# Minibinder design against the FliG C-terminal domain-containing protein

The target is the flagellar motor switch protein FliG C-terminal domain-containing protein from unclassified Rhodospirillales.

Target sequence: MDVSVNKTGQNTYVVALGEKRAVLNDKDMKKLLRQVVETLLPDVIKLAPRPEDLPFRLKHANIVGVQTFLKSVDHAELVVFLKATEKDGPLQKKMQGAMDPASRKAMTEDLAQLAKAEQPPAMVERAFKNLTLKLNELEASGVIAYDT

Starting binder: SDAERATLGTLMAKMLSTMVGSQAVEDEYNRLVAEVRRDFPDASPGAVHLKAMERFMRYAATSTGEEGRPLRAANQLIIDVARNQ

Modelled complex:
């Protein structure tokens, strides 16, 4: 089947699949691209990870990817996340083990400070959400992979 | 279907290249298709394009310099549409 895509104006594209042709604007192109991506990579789209899955995903992610994740995220939100998951020993060990010694020391001190204050539920939810978005970004770009 | 996946892979590469404004995007995808065909000679056409897409995303995410800019732009566009942005 012959395929062509041509930009014919600032906001105009012509997409042809065999004998069928469609004229699309930028919005239409993004919608079509999304459908194509979802069809080719259904696991990425259909399994859009929930914030609740964050501990599981990090525990099964490659160590180099986790190191990159830890360097890429907002430190304050990471502290909130690690405090909220403090009872998950395997997670704590992996996250802190993936930090360089200076970062690990800083994290330990910041976690101790949070032990003196309650964390608002909204702050915890925001931290999980934002960390999940970053992890999704790194996974989509190929930086994060999971053990098979 | 397998034939549909191969067609969609080709469509995706042309859409990304056209939307980014750089033939380098489609050229790199096609190079990866050829690479996968060489590495997996028994793979069906749809499986080839699936593997090529996975390789494209990984390579584009780690590409650097001015030569890598169109590839990074294409990768970001895929991420943006997957997030409904």
């Amino acid at each position: 089947m012959d395929v062509s895509v041509n930009k014919t104006g600032q906001n105009t594209y012509v997409v042809a699949l065999g004998e069928k042709r469609a004229v699309l604007n930028d919005k239409d192109m993004k919608k079509l691209l999304r459908q194509v991506v979802e069809t080719l990579l259904p696991d990425v789209i259909k399994l859009a990870p929930r914030p609740e899955d964050l501990p599981f995903r990090l525990k099964h992610a490659n160590i180099v990817g986790v190191q990159t994740f830890l360097k890429s995220v907002d430190h304050a939100e990471l502290v909130v996340f690690l405090k909220a998951t403090e009872k998950d020993g395997p997670l704590q060990k992996k996250m802190q083990g993936a930090m360089d010694p200076a970062s690990r020391k800083a994290m330990t001190e910041d976690l101790a400070q949070l032990a003196k204050a309650e964390q608002p539920p909204a702050m915890v939810e925001r931290a999980f959400k934002n960390l999940t978005l970053k992890l999704n970004e790194l996974e989509a770009s190929g930086v994060i992979a999971y053990d098979t | 279907s397998d034939a549909e996946r191969a067609t969609l892979g080709t469509l995706m590469a042309k859409m990304l290249s056209t939307m980014v404004g750089s033939q380098a995007v489609e050229d790199e995808y096609n190079r990866l298709v050829a690479e996968v065909r060489r590495d997996f000679p028994d793979a069906s056409p749809g499986a080839v394009h699936l593997k090529a897409m996975e390789r494209f995303m990984r390579y584009a995410a780690t590409s650097t310099g001015e030569e890598g800019r169109p590839l990074r732009a294409a990768n970001q566009l895929i991420i943006d549409v997957a997030r409904n942005q």

All structures and binding effects here are computed rather than measured, and may be mistaken.

## R5K

Arg5, in the binder's first helix, rests against target Leu40. Once R5K is made, the predicted interaction is preserved. The pose shifts, but lysine still meets Leu40, probably because both side chains offer a long aliphatic stem. The starting design remains the current lead.

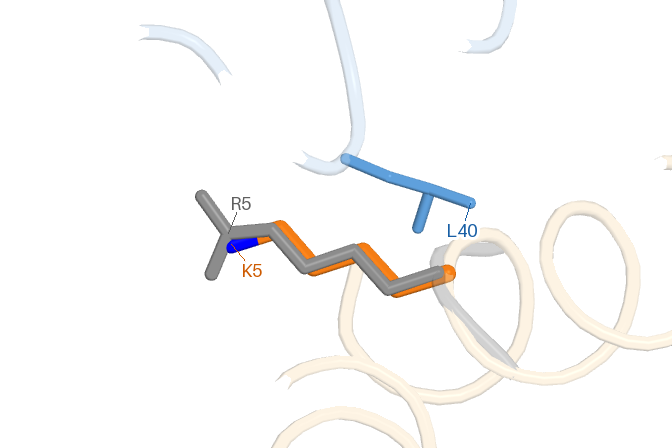
R5K beside target Leu40, with the old side chain gray, the new one orange and target residues blue. These views use one predicted model apiece and draw its polar contacts as dashes; the text goes by what most predictions agree on, which may be fewer bonds.

## L11F

Binder Leu11, also in helix 1, touches Val3 and Leu17 on the target's strands. With L11F, predicted binding goes down. Phenylalanine keeps both partners and adds target Val5, Val15, Leu32 and Val36. The extra contacts do not explain the loss, though the ring may fit awkwardly. Leucine stays.

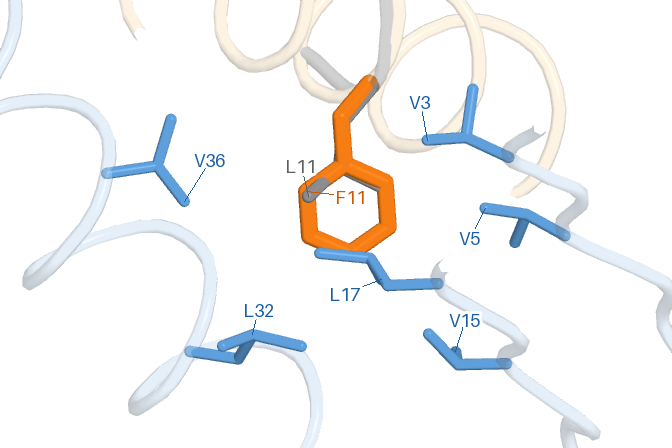
L11F among target Val3, Val5, Val15, Leu17, Leu32 and Val36.

## L11A

This mutant shortens the same leucine that lies on target Val3 and Leu17. The model says L11A weakens the interface. Alanine reaches only Val3, and binder Leu8 loses target Leu40. With both a larger and a smaller residue faring worse, the site seems to suit a medium-sized hydrophobe, and Leu11 is retained.

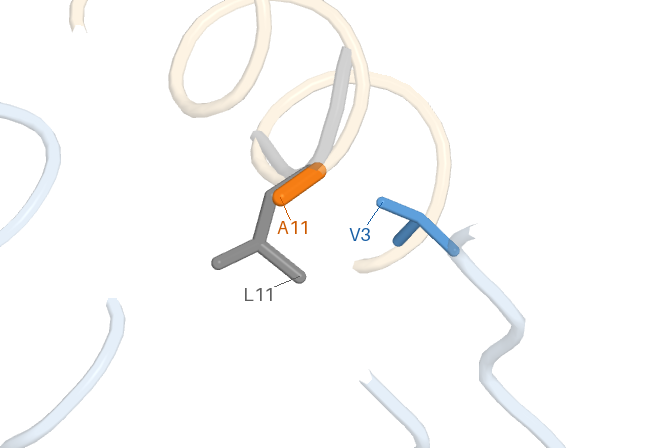
L11A next to target Val3.

## T18Y

Binder Thr18, further along helix 1, hydrogen-bonds to the backbone of target Val5 and sits against Val5, Asn6, Lys7 and Tyr13. T18Y likely makes a much looser binder than the current lead. Tyrosine keeps the hydrogen bond but loses Asn6 and Tyr13, while binder Met19 trades target Tyr13 for Lys30 and Leu33. The ring is probably too large to settle against these strands, and it is dropped.

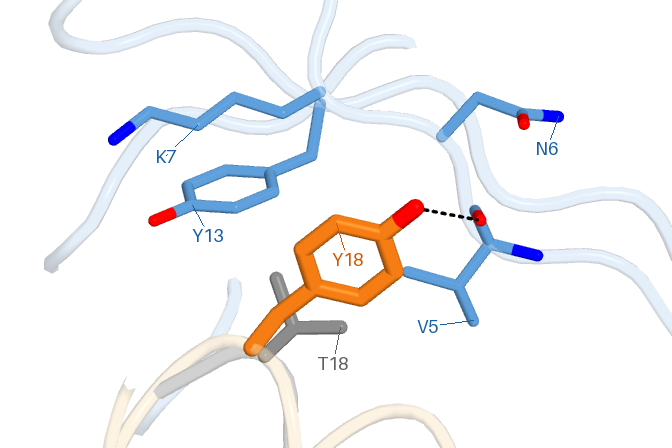
T18Y with target Val5, Asn6, Lys7 and Tyr13.

## R83N

Binder Arg83, in helix 4, only grazes target Leu133 and Glu137. In the computational screen, R83N is predicted to leave binding about unchanged. Asparagine finds no lasting partner, and binder Met19 loses target Tyr13. The arginine's glancing contacts apparently contribute little, and the current lead stands.

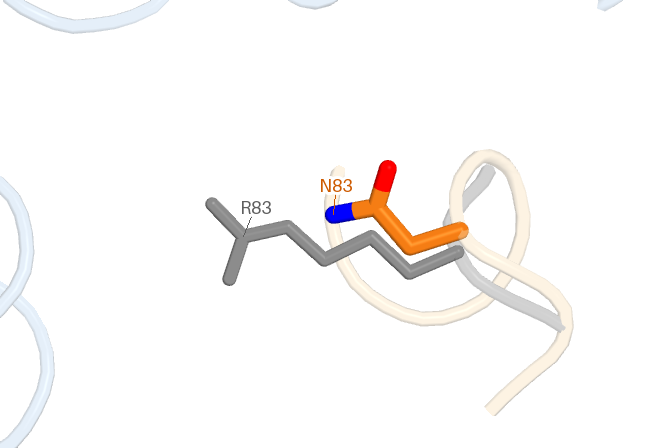
R83N, with no target residue close enough to draw.

## K14Y+T18I+I78D

Binder Lys14 lies on target Val3 and Val5, Thr18 on the neighboring strand surface, and Ile78, in helix 4, on target Val37. When K14Y+T18I+I78D is introduced, the modelled complex is far weaker. No reliable pose emerges, so there are no new contacts to read. Placing aspartate's charge against a valine is a plausible cost, but no replacement can be singled out, and none is kept.

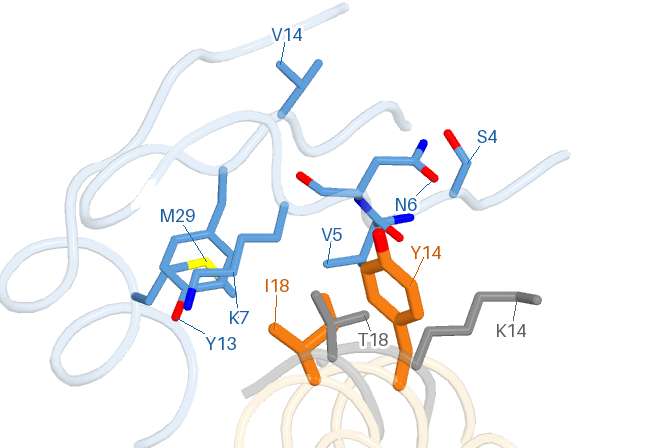
T18I and K14Y near target Ser4, Val5, Asn6, Lys7, Tyr13, Val14 and Met29.

## M15Y+T18F+R58Q

Binder Met15 nestles against Met29, Leu32 and Leu33 in a target helix. Thr18 holds the strands, and Arg58, in binder helix 3, has no regular partner. Once M15Y+T18F+R58Q is made, the predicted interaction is severely undermined, and the binder cannot be placed with confidence. Rings on successive helical turns may crowd the interface, in keeping with T18Y, although the effects are not separated. The mutant is set aside.

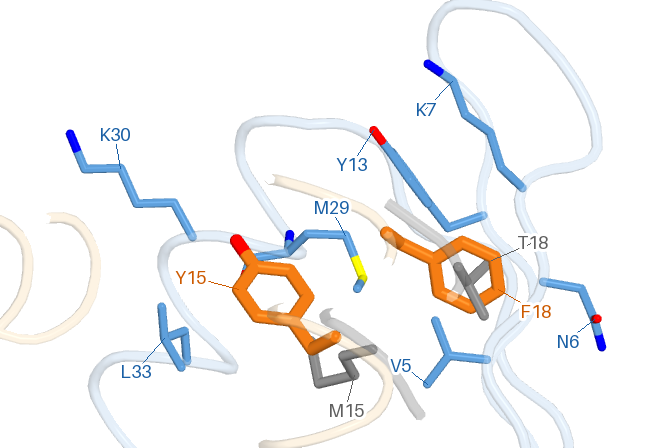
T18F and M15Y near target Val5, Asn6, Lys7, Tyr13, Met29, Lys30 and Leu33.

## G9F

Binder Gly9, in helix 1, just brushes target Leu40. With G9F, predicted binding goes up. Phenylalanine covers target Leu40 and Leu41, and binder Met12 also reaches Leu41. Binder Leu8 gives up target Val36 and Thr39, while Met19 exchanges target Tyr13 for Lys30 and Leu33.

The ring probably buries hydrophobic surface that glycine leaves open, and replacing glycine may also steady the helix. This mutant becomes the current lead.

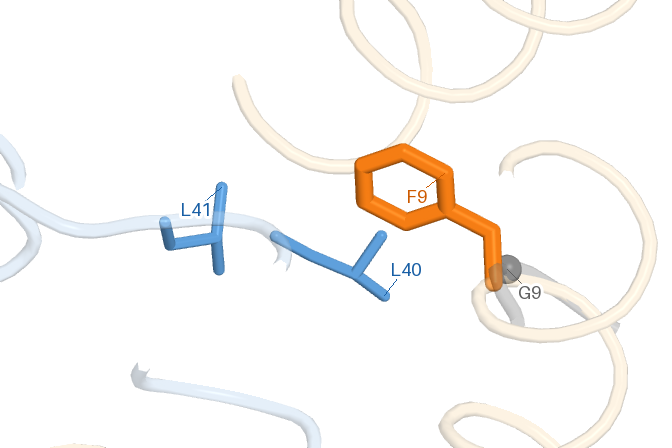
G9F against target Leu40 and Leu41.

## T18V

Binder Thr18 still contacts target Val5, Asn6, Lys7 and Tyr13, with its hydrogen bond to the Val5 backbone. The model says T18V leaves the interface about as strong. Valine gives up that bond and Asn6 but keeps the other partners. Elsewhere, binder Val81 gains target Val37, and Asn84 hydrogen-bonds to target Arg34. Valine and threonine are similarly shaped, so compactness seems to matter more than the hydroxyl. The current lead keeps threonine.

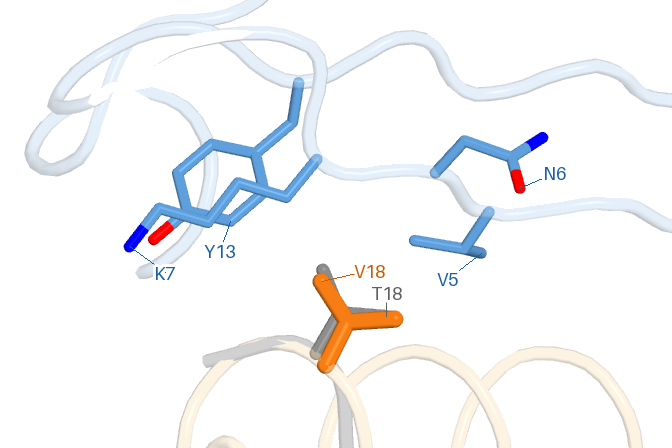
T18V with target Val5, Asn6, Lys7 and Tyr13.

## A47E

Binder Ala47, in helix 3, makes no consistent contact with the target. A47E likely makes the binder neither tighter nor looser. Glutamate also stays clear, which probably explains the tolerance. Binder Ala82 gains target Ile45, while contacts with target Leu47, Pro49 and Glu139 lapse. The replacement is not adopted.

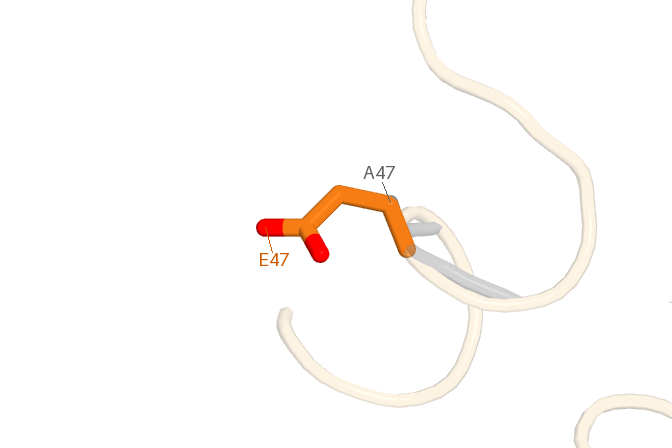
A47E, with no target residue within drawing range.

## L8V+F9I+R72I

Binder Leu8 and Phe9 share target Leu40, and Phe9 also covers Leu41. Arg72, in binder helix 4, touches target Glu139 and hydrogen-bonds to its backbone. In the screen, L8V+F9I+R72I is predicted to weaken binding.

Val8 meets Val36 and Leu40, Ile9 keeps only Leu40, and Ile72 has no steady partner. Binder Met19 and Ile78 also lose helix contacts, despite gains at binder positions 10 to 12. Reduced hydrophobic coverage or the lost hydrogen bond could be responsible. The G9F design remains the current lead.

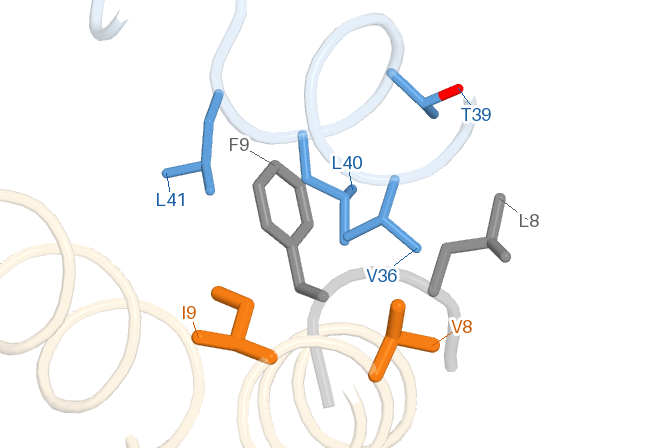
L8V and F9I near target Val36, Thr39, Leu40 and Leu41.

## E4I+T18V+M57R

Binder Glu4, early in helix 1, has no stable target contact. Thr18 sits on the target's strands, and Met57, in helix 3, leans on target Val44 and Leu47. When E4I+T18V+M57R is introduced, the modelled complex is tighter.

Ile4 remains unengaged, Val18 touches Val5, Lys7 and Tyr13, and Arg57 only skims Leu41 and Val44. The pose shifts: binder Met15 gains target Val5, Met53 gains Leu41, and the Val81 backbone hydrogen-bonds to Arg34. Binder Phe9 loses Leu41, and contacts with target Pro49 and Glu139 disappear.

The new seating may underlie the gain. T18V alone is neutral and the other replacements are not isolated, so the credit belongs to the set, which is carried into the current lead.

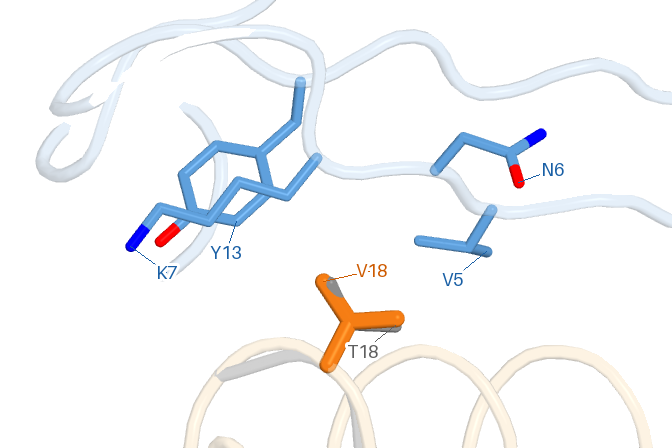
T18V from the combined mutant, beside target Val5, Asn6, Lys7 and Tyr13.

## F9Y

Binder Phe9 now rests on target Leu40 alone. Once F9Y is made, the predicted interaction is much as in the current lead. Tyrosine keeps Leu40, binder Arg5 loses it, and binder Ile78 gains target Leu41 and Val44. The ring seems to do the work, with no evident benefit from a hydroxyl. Phenylalanine stays.

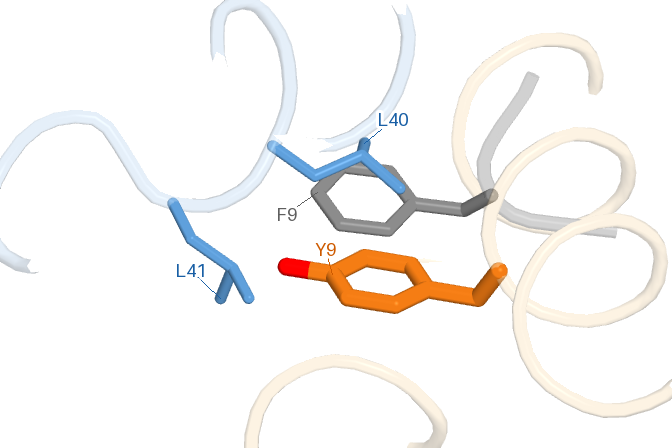
F9Y near target Leu40 and Leu41.

## L32F

The binder's own Leu32, in helix 2, lies outside the interface. With L32F, predicted binding stays put. Phenylalanine does not engage the target either, so the added bulk presumably has little bearing on it. The current lead is unchanged.

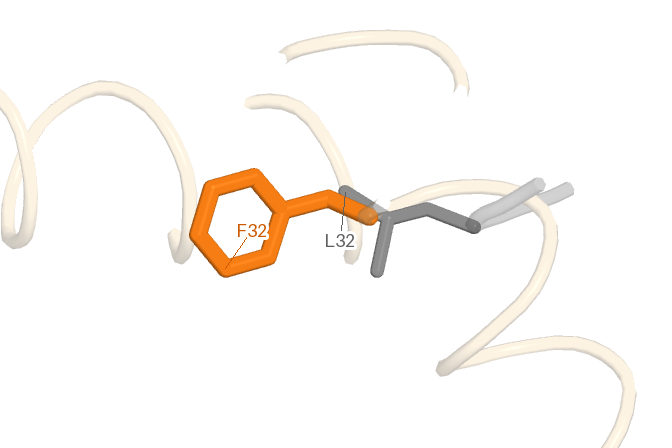
L32F in the binder, with no target residue near enough to show.

## V18Y

Binder Val18 touches target Val5, Lys7 and Tyr13. The model says V18Y weakens the interface. Tyrosine hydrogen-bonds to the Val5 backbone and adds Asn6, but loses Tyr13. Binder Met15 loses target Val5, while Phe9 regains Leu41. As with T18Y, the hydrogen bond apparently cannot make up for an oversized side chain. Valine is retained.

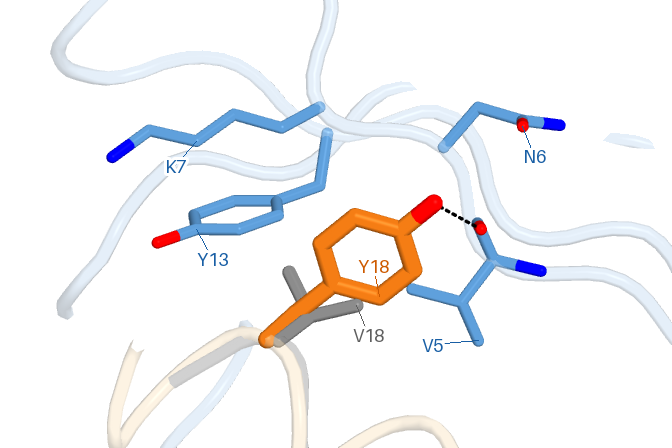
V18Y with target Val5, Asn6, Lys7 and Tyr13.

## N84A

Binder Asn84, in the C-terminal loop, lightly touches target Arg34. N84A likely gives a binder about as tight as the current lead. Alanine hydrogen-bonds to Arg34 through its backbone, suggesting that the asparagine side chain is dispensable. The replacement is not carried forward.

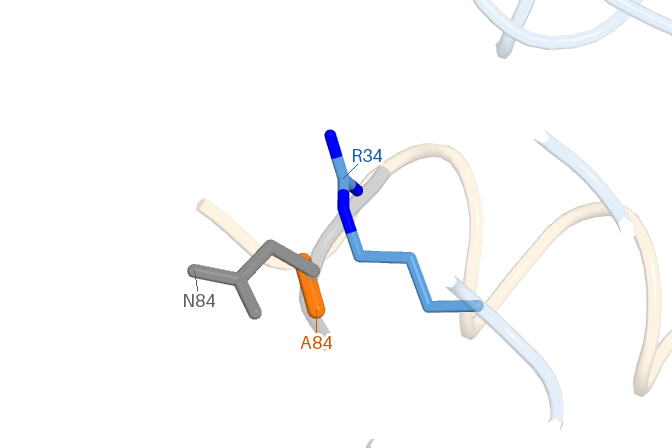
N84A beside target Arg34.

## V18T+L32F+R69K

Binder Val18 lies on target Val5, Lys7 and Tyr13, whereas binder Leu32 and Arg69, the latter in helix 4, have no steady partners. In the screen, V18T+L32F+R69K is predicted to leave binding essentially unchanged. Threonine recovers Asn6 and the bond to the Val5 backbone, binder Met15 loses Val5, and the other new residues stay off the target. This again suggests that threonine and valine serve about equally. The current lead holds.

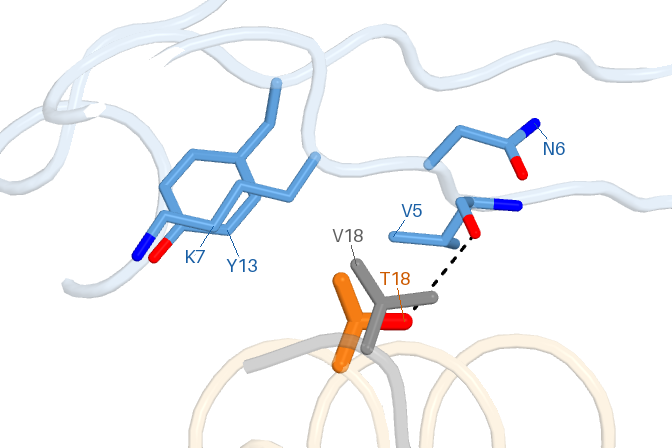
V18T with target Val5, Asn6, Lys7 and Tyr13.

## Q85N

Gln85, the binder's last residue, has no persistent target contact. When Q85N is introduced, the modelled complex is about as tight. The pose moves, but asparagine is just as unengaged, as might be expected of a similar amide at a chain end. Glutamine is kept.

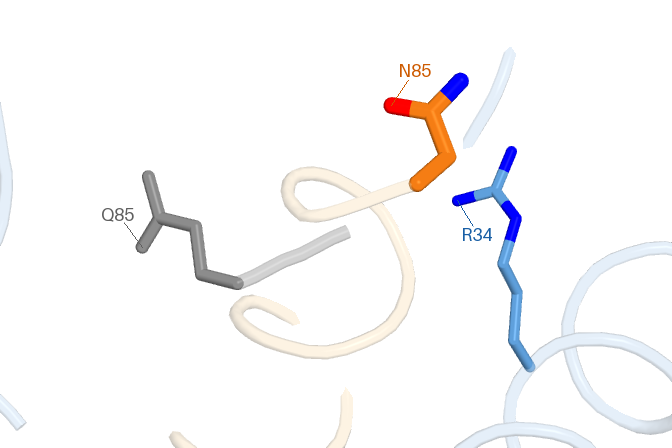
Q85N near target Arg34.

## M15R+V81I+R83I

Binder Met15 bridges target Val5, Met29, Leu32 and Leu33. Val81 contacts target Lys30, Leu33 and Arg34 and bonds to Arg34 through its backbone, while Arg83 grazes Arg34. Once M15R+V81I+R83I is made, the predicted interaction is badly undermined, with no trustworthy pose. Burying arginine in a hydrophobic site is a likely cause, but Ile81 could also crowd the target helix, and neither is tested alone. The mutant is discarded.

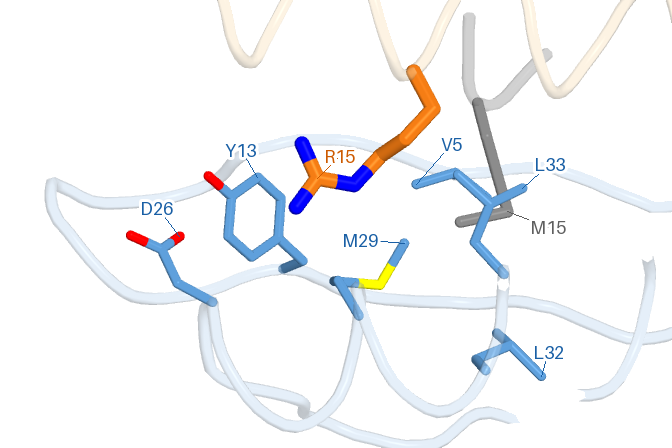
M15R among target Val5, Tyr13, Asp26, Met29, Leu32 and Leu33.

## The resulting design

The best design overall is E4I+G9F+T18V+M57R. It is predicted to bind far better than the starting design, with a confidently modelled interface.

Final binder: SDAIRATLFTLMAKMLSVMVGSQAVEDEYNRLVAEVRRDFPDASPGAVHLKAMERFRRYAATSTGEEGRPLRAANQLIIDVARNQ

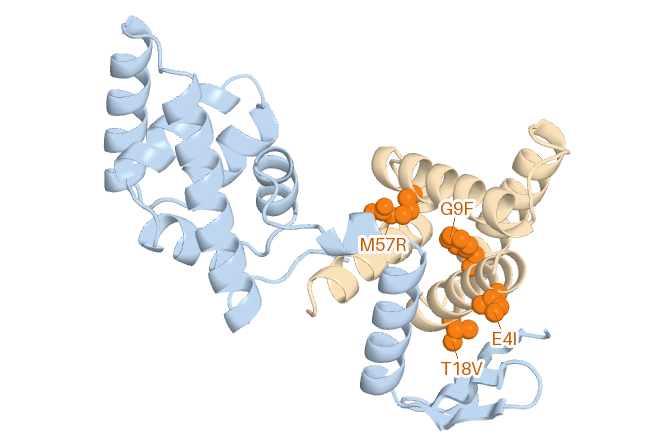
The final complex, with the target pale blue, the binder pale orange and side chains that differ from the start as orange spheres.

## What the target wants from a binder

The predictions favor hydrophobic coverage of the target's N-terminal strands and the helical surface from Met29 to Leu41, mainly by binder helix 1. They prefer leucine at binder position 11, against target Val3, and a compact valine or threonine at 18, against Val5, Lys7 and Tyr13. At position 9 they favor phenylalanine or tyrosine over target Leu40, and position 5 accepts arginine or lysine.

Binder Leu8, Met12, Met15, Leu16 and Met19 complete this hydrophobic face, with the stem of Lys14 on the strands. Met53, Leu77, Ile78, Val81 and Ala82 support it, and the backbones of the last two hydrogen-bond to target Arg34. These roles rest on modelled contacts rather than isolated replacements.

The predictions disfavor alanine or phenylalanine at binder position 11 and tyrosine at 18, even when the ring brings extra contacts or a hydrogen bond. Charge at 15 or 78 and an aromatic at 15 also look risky, though that evidence comes only from combined mutants. The replacements tried singly at binder positions 32, 47, 83, 84 and 85 make little predicted difference.